# Changes to a nanobody against Protein yippee-like

The target is Protein yippee-like, from Opisthokonta.

Target sequence: MGLSYNIYLNSSKIYGCKNCKTHLSNHDDIISRNFRGQHGKAYLFDNVVNVTESEPNERNMTTGRHIVRDIHCRQCKETVGWKYDKAYEASEKYKEGKFILEGELLCTVS

Starting nanobody (VHH), numbered sequentially along the chain, as is the target: EVQLVESGGGLVQPGGSLRLSCAASGFTFSDYSMSWVRQAPGKGLEWVADISRDSSFLYYVDSVKGRFTISRDNAKKSLYLQMNSLRAEDTAVYYCARDDGKYQDDPGSFHRGQGTLVTVSS

Modelled complex:
Amino acid sequence: MGLSYNIYLNSSKIYGCKNCKTHLSNHDDIISRNFRGQHGKAYLFDNVVNVTESEPNERNMTTGRHIVRDIHCRQCKETVGWKYDKAYEASEKYKEGKFILEGELLCTVS
Amino acid sequence: EVQLVESGGGLVQPGGSLRLSCAASGFTFSDYSMSWVRQAPGKGLEWVADISRDSSFLYYVDSVKGRFTISRDNAKKSLYLQMNSLRAEDTAVYYCARDDGKYQDDPGSFHRGQGTLVTVSS
Repeated sequence: MGLSYNIYLNSSKIYGCKNCKTHLSNHDDIISRNFRGQHGKAYLFDNVVNVTESEPNERNMTTGRHIVRDIHCRQCKETVGWKYDKAYEASEKYKEGKFILEGELLCTVS
Repeated sequence: EVQLVESGGGLVQPGGSLRLSCAASGFTFSDYSMSWVRQAPGKGLEWVADISRDSSFLYYVDSVKGRFTISRDNAKKSLYLQMNSLRAEDTAVYYCARDDGKYQDDPGSFHRGQGTLVTVSS
């Protein structure tokens, strides 16, 4: 998979990969800002584009055990966050299928 | 000892402007993302704006987007909020906040100052 599947977002507020500016998501897809990643504040997004997903990996988080996939910018391969495959705690199930992008790994494109 | 000291609040008419400042000390300011958080009378905390360490990523809550601008000066260890086109619903105590947690996928602890009161009234 050498060529990009670049989807160009058409929104008034677009977030891109900090390294290469490839569009990843937009402001309207933020579900929650009550998250933290390795690099500080993180944001839960309903939809993310132009990323590749790692193999699933079990992670112990402050809210319990989850199965997640690291996500990488499709263009430059830098890690930008993770995707929740499974949450073991019932109260955390709302995350399943959703994406975290870390603020320190993003830039505001528009 | 982490210290965050907010200033610049006051009484302003609707449509007016204020610039809030926050002086930080006791930690390496440039290593942390920063936020402005507000608390309206009788309400909970609302995160208003976030800024990454080098200002390349900015977030605003929808109710202030287009009117407020968060910025920082790492050399002066200072965080700012420019508030334009103020409305009565912007009345709140505004706090400068530093996030404290790492490797959390849930709201973590944060440090904040004593706050600065902004009152928007005719």

All structures and binding changes here come from a computational model of the interface, and none is measured.

## 1. D50W

Against the target, the D50W mutant is predicted to perform far worse than the reference, meaning the best design so far, here the starting nanobody. In the binder's CDR2, D50 forms a salt bridge with target R33, lies against K41 and hydrogen-bonds to Y43. With tryptophan, the model finds no reliable binding arrangement. A large neutral ring probably fits poorly where a small acid meets basic side chains. D50 stays.

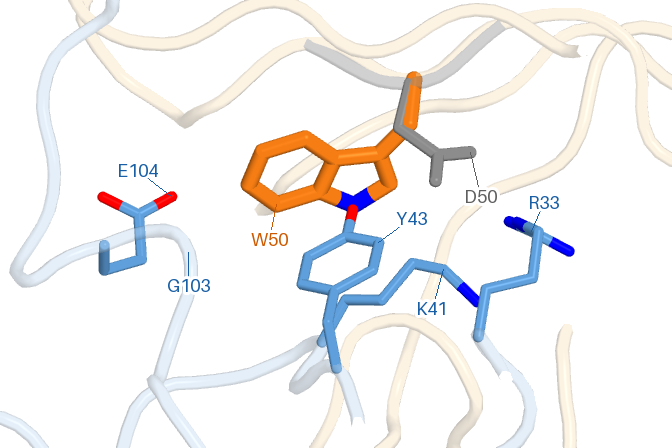
D50W laid onto the reference pose, with the old side chain in gray, the new one in orange and target R33, K41, Y43, G103 and E104 in blue. Only one of the repeated predictions is pictured each time, with dashes for its possible hydrogen bonds; the text follows the consensus of the predictions, so the two can differ.

## 2. Y103F

Swapping in Y103F is expected to make the nanobody a stronger binder. In CDR3, Y103 makes a backbone-to-backbone hydrogen bond with target G37 and rests against Q38. Phenylalanine, which lacks the hydroxyl, gives up those contacts and only grazes target R36 and T62. Binder Q104 also loses its backbone hydrogen bond with target R36. The loop may settle differently, but the contacts do not explain the gain. This mutant becomes the reference.

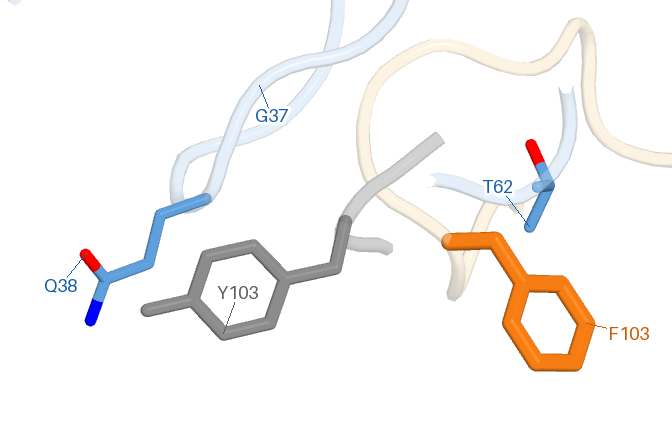
Y103F, shown with target G37, Q38 and T62.

## 3. D99K

Put simply, D99K makes the modelled binder stick far less tightly. D99, in CDR3, forms salt bridges with target R36 and K41 and also leans on K41. The lysine mutant cannot be placed on the target with confidence. Reversing the charge likely turns attraction to this basic patch into repulsion, and the change is dropped.

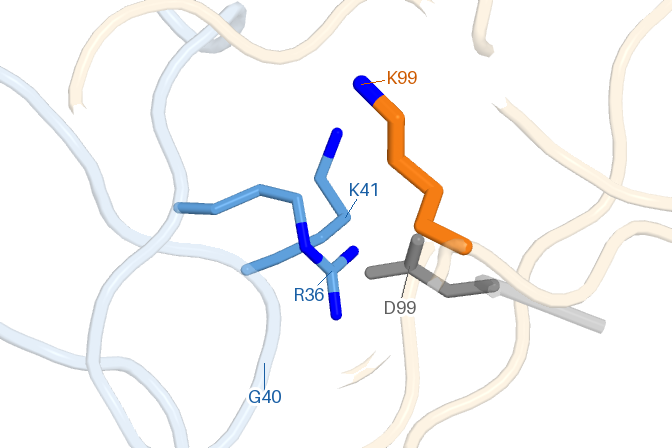
D99K, shown with target R36, G40 and K41.

## 4. F57V

With F57V, the nanobody is predicted to bind far less tightly. The ring of F57, in CDR2, nestles against target Y15, Y43, G103 and L106, a largely aromatic and nonpolar surface. The valine mutant yields no dependable complex. Valine is hydrophobic too, but it is probably too short to cover this patch. The reference keeps F57.

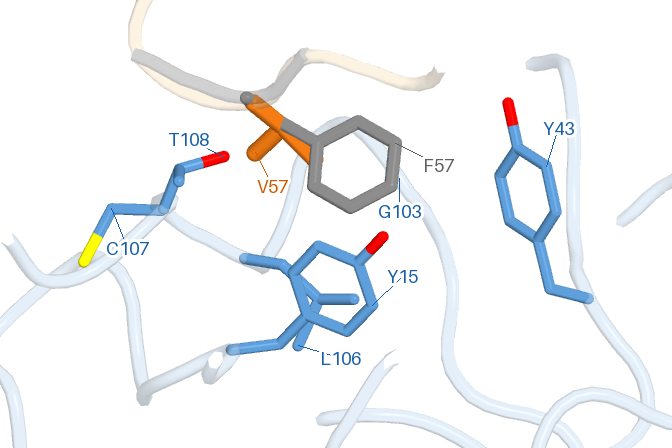
F57V overlaid on the reference pose, with target Y15, Y43, G103, L106, C107 and T108.

## 5. S52H

Predicted affinity for S52H shows a steep decline from the reference. S52, in CDR2, only brushes target G103 and E104, yet with histidine the model settles on no convincing pose. A residue that contributes little contact may still need to be small, and the imidazole ring plausibly crowds the interface. Serine is retained.

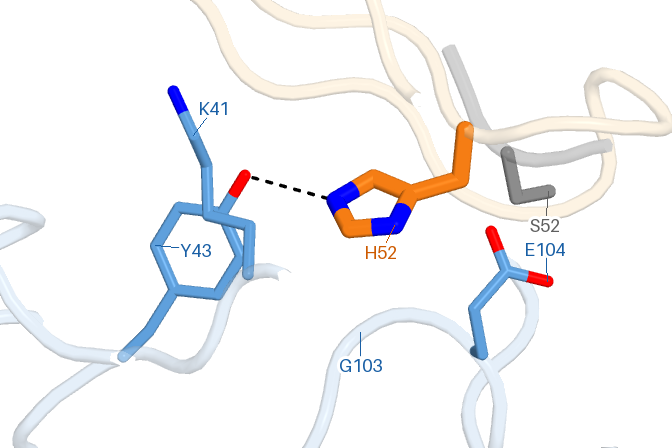
S52H, shown with target K41, Y43, G103 and E104.

## 6. D54Y

Against the target, the D54Y mutant is computed to perform worse than the reference. D54, in CDR2, forms a salt bridge with target K18, whereas tyrosine finds no lasting contact. Binder R53 now lies near the like-charged K18, and binder Q104 loses its packing against target W82. The acid may serve both to pair with K18 and to offset the neighbouring arginine. D54 stays.

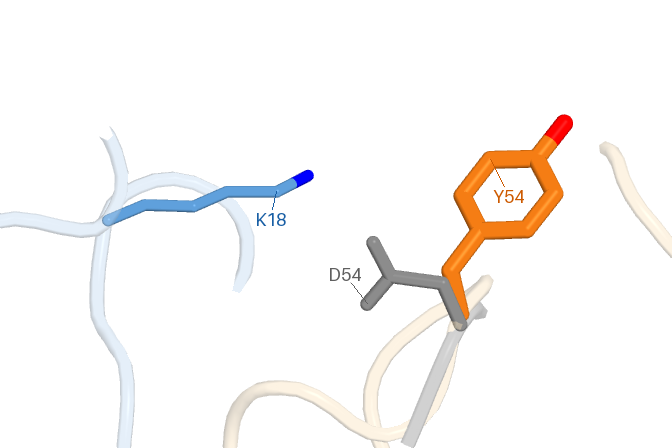
D54Y, shown with target K18.

## 7. L58F/Q104P

Swapping in L58F/Q104P is predicted to give a stronger binder. At CDR2 position 58, phenylalanine keeps the backbone hydrogen bond that leucine makes to target T108. At CDR3 position 104, proline keeps glutamine's packing against target W82 but loses its backbone hydrogen bond to target T62. Proline may steady the loop, and phenylalanine offers more surface, but no new contact accounts for the gain and neither change is tested alone. Both enter the reference, joining Y103F.

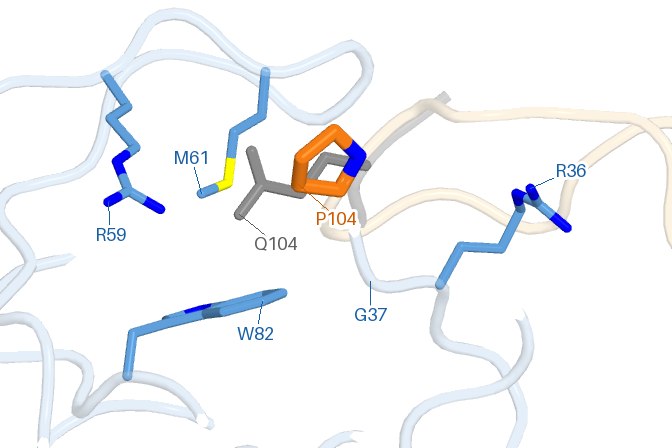
Q104P, shown with target R36, G37, R59, M61 and W82.

## 8. R53V

With R53V, the modelled nanobody appears to bind about as tightly as before. R53, in CDR2, meets target E104 through a backbone hydrogen bond, packing and a salt bridge. Valine preserves the hydrogen bond and packing without the salt bridge, and binder D54 comes near the like-charged E104. The even result suggests that this salt bridge adds little overall. The reference keeps R53.

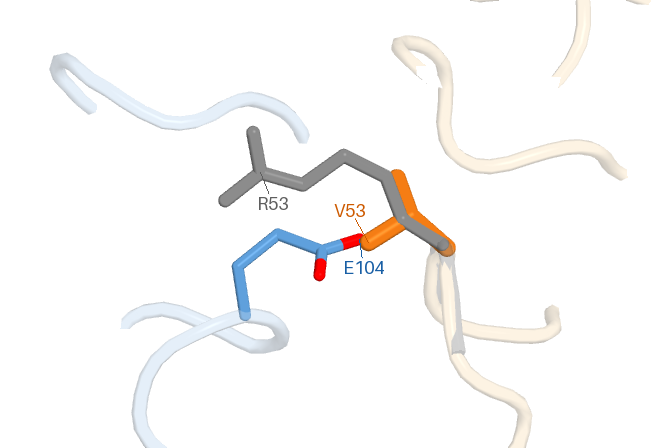
R53V, shown with target E104.

## 9. D105Y

Put simply, D105Y is expected to make this binder stick less tightly. D105, in CDR3, sits against target F35 and M61, pairs its backbone with that of R36, hydrogen-bonds to T63 and Y84, and forms a salt bridge with K95. Tyrosine trades all this for packing against target T62. Binder G101 loses a backbone hydrogen bond to target R36, while binder D99 gains a salt bridge with target K41. These gains apparently cannot replace the polar network around the short acid, and D105 stays.

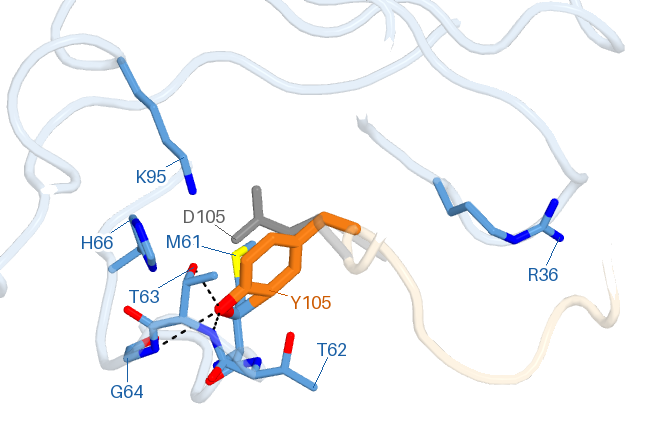
D105Y, shown with target R36, M61, T62, T63, G64, H66 and K95.

## 10. D100E

Computed affinity for D100E shows no real departure from the reference. At this CDR3 position, aspartate and glutamate alike make only glancing contact with target R36. Keeping the charge while lengthening a peripheral side chain probably alters little. The change is not carried forward.

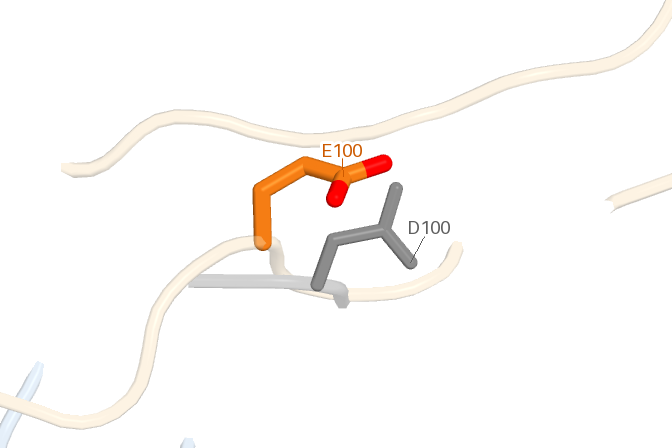
D100E, with no target residue close enough to draw.

## 11. R53Y/S56Y

Against the target, the R53Y/S56Y mutant is predicted to perform far worse than the reference. Both changes lie in CDR2. Y53 still rests on target E104 and adds a hydrogen bond to target K18, but loses arginine's salt bridge and backbone hydrogen bond to E104. Y56 keeps serine's backbone pairing with target T108 and adds packing against target K18 and C107.

Since R53V tolerates losing the salt bridge, the lost backbone bond or crowding by the rings is a likelier cause. Neither change can be blamed separately, and both are dropped.

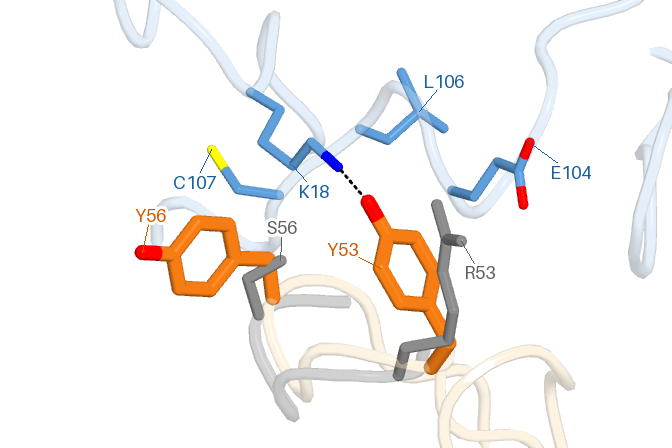
R53Y/S56Y, shown with target K18, E104, L106 and C107.

## 12. D50W

Swapping in D50W, now on the reference carrying L58F/Y103F/Q104P, is again expected to leave a much weaker binder. D50 still engages target R33, K41 and Y43 in this reference, and tryptophan again leaves the binding arrangement unresolved. The changes elsewhere do not appear to make this site more accommodating. D50 stays.

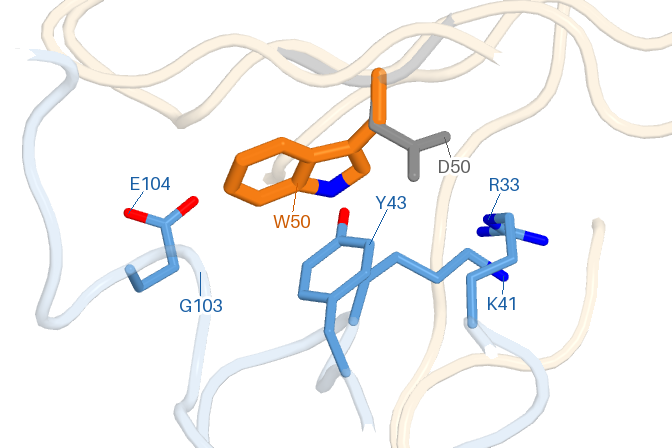
D50W superimposed on the reference pose, with target R33, K41, Y43, G103 and E104.

## 13. D50N

In short, D50N is predicted to loosen the binder's hold. Asparagine is close to aspartate in size and keeps the packing against target K41 and the hydrogen bond to Y43, but it cannot form the salt bridge with R33. Binder framework residue W47 gains contact with K41, while target R36 loses its salt bridge with binder D99 and its hydrogen bond to the backbone of binder G101. With shape nearly conserved, the decline points to a role for the negative charge. The reference is unchanged.

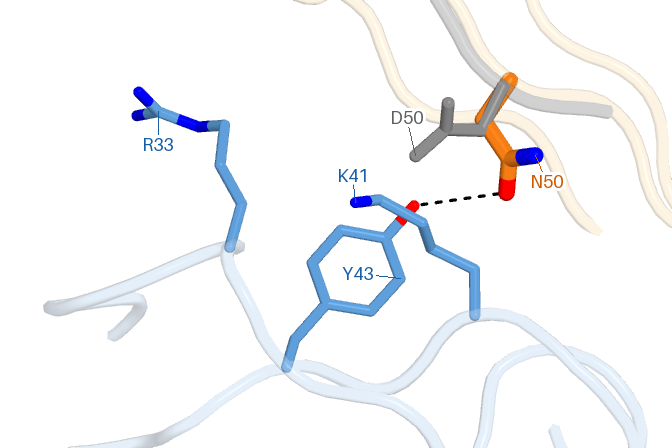
D50N, shown with target R33, K41 and Y43.

## 14. D50L/F57L

With D50L/F57L, the nanobody is computed to bind far less tightly. The mutant removes both the CDR2 acid facing target R33, K41 and Y43 and the ring covering target Y15, Y43, G103 and L106. No trustworthy pose emerges. Earlier mutants show that both positions are sensitive, so either leucine could be responsible, or both. Neither is kept.

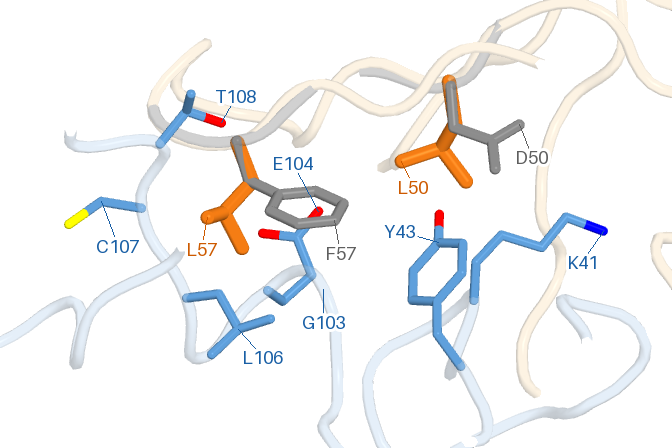
D50L/F57L laid onto the reference pose, with target K41, Y43, G103, E104, L106, C107 and T108.

## 15. D99Y

Predicted affinity for D99Y declines from the reference. Here D99, in CDR3, lies against target R36 and forms a salt bridge with it. Tyrosine packs along target R36 and K41 but offers no charge to pair with them. The loss is milder than for D99K, consistent with a basic patch that prefers an acid and tolerates a neutral ring better than a positive charge. D99 stays.

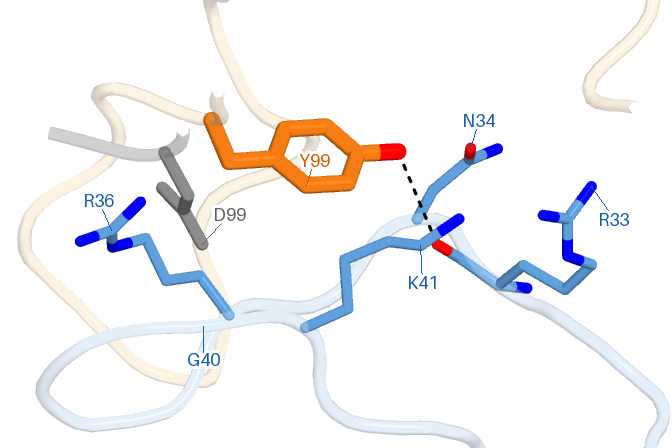
D99Y, shown with target R33, N34, R36, G40 and K41.

## 16. D50I

Against the target, the D50I mutant is expected to perform far worse than the reference. The isoleucine side chain can supply neither D50's salt bridge with target R33 nor its hydrogen bond to target Y43, and the model cannot place the mutant reliably. Asparagine costs less, which suggests that polarity and compact shape matter here alongside charge. The change is dropped.

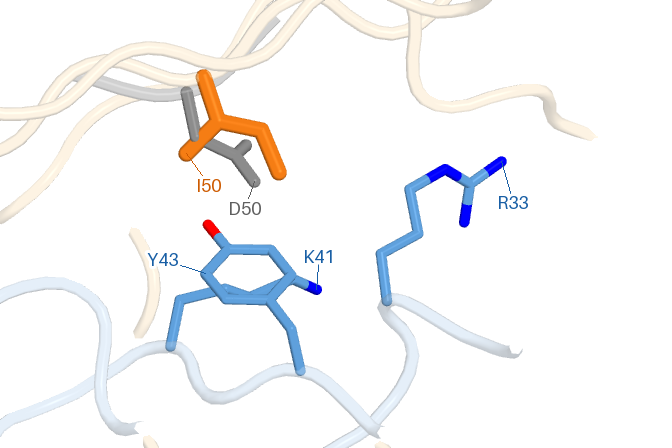
D50I, shown with target R33, K41 and Y43.

## 17. R53K

Swapping in R53K is predicted to leave an about equally good binder. Lysine keeps the backbone hydrogen bond and packing with target E104 but, despite its charge, does not reproduce arginine's salt bridge. As with valine, the retained contacts seem to be enough at this CDR2 position. The reference keeps R53.

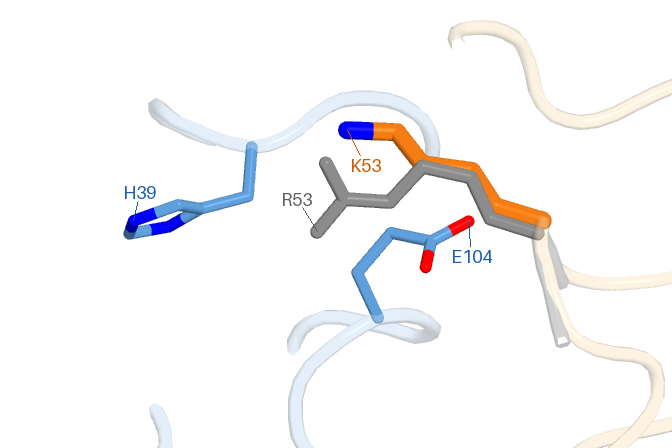
R53K, shown with target H39 and E104.

## 18. Y59L

Put simply, Y59L makes the modelled binder stick more tightly. Y59, in CDR2, lies against target H27, I30, R33 and Y43, whereas leucine sits against target Y15 and Y43. Nearby, binder S56 gains a hydrogen bond to the backbone of target L106, and binder F58 gains packing against target T108. The smaller nonpolar side chain may let CDR2 seat more closely along this target strand. Y59L is carried forward.

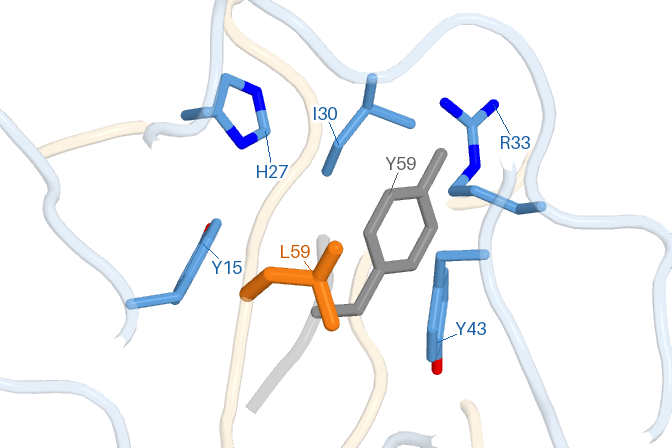
Y59L, shown with target Y15, H27, I30, R33 and Y43.

## The resulting design

The best design overall carries L58F/Y59L/Y103F/Q104P: EVQLVESGGGLVQPGGSLRLSCAASGFTFSDYSMSWVRQAPGKGLEWVADISRDSSFFLYVDSVKGRFTISRDNAKKSLYLQMNSLRAEDTAVYYCARDDGKFPDDPGSFHRGQGTLVTVSS

It is predicted to bind far better than the starting nanobody, with moderate confidence in the modelled interface. In this complex it is binder F103 that rests against target W82.

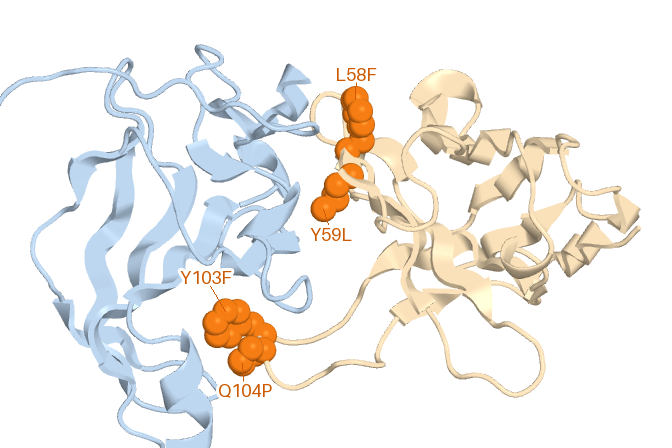
The whole final complex, with the target in pale blue, the binder in pale orange and the side chains that differ from the start as orange spheres.

## What this target wants from a binder

The predictions favor acids facing the target's basic residues: binder D50 near R33 and K41, D99 near R36 and K41, D54 at K18, and D105 in the polar network around K95. Every replacement tried at these positions lowers predicted binding, most severely with a bulky or nonpolar residue at 50 or a positive charge at 99. Of these acids, only D54 retains its salt bridge in the final model, so the preference for aspartate is better supported than any exact pairing.

They also favor hydrophobic CDR2 side chains over target Y15 and Y43, with phenylalanine at binder position 57 and leucine in preference to tyrosine at 59. Backbone hydrogen bonds from binder 56 and 58 to target T108 run alongside. Binder framework residues add untested contacts, W47 with target R33, and Y60 and D62 with target H27. In CDR3, phenylalanine is preferred to tyrosine at 103, while P104 is supported only together with F58.

Binder position 53 accepts valine or lysine, and 100 accepts glutamate, without predicted gain. Besides removing the key acids, the changes to avoid are shrinking F57 to valine, enlarging S52 to histidine, and placing tyrosines at both 53 and 56, where new contacts come with much weaker predicted binding.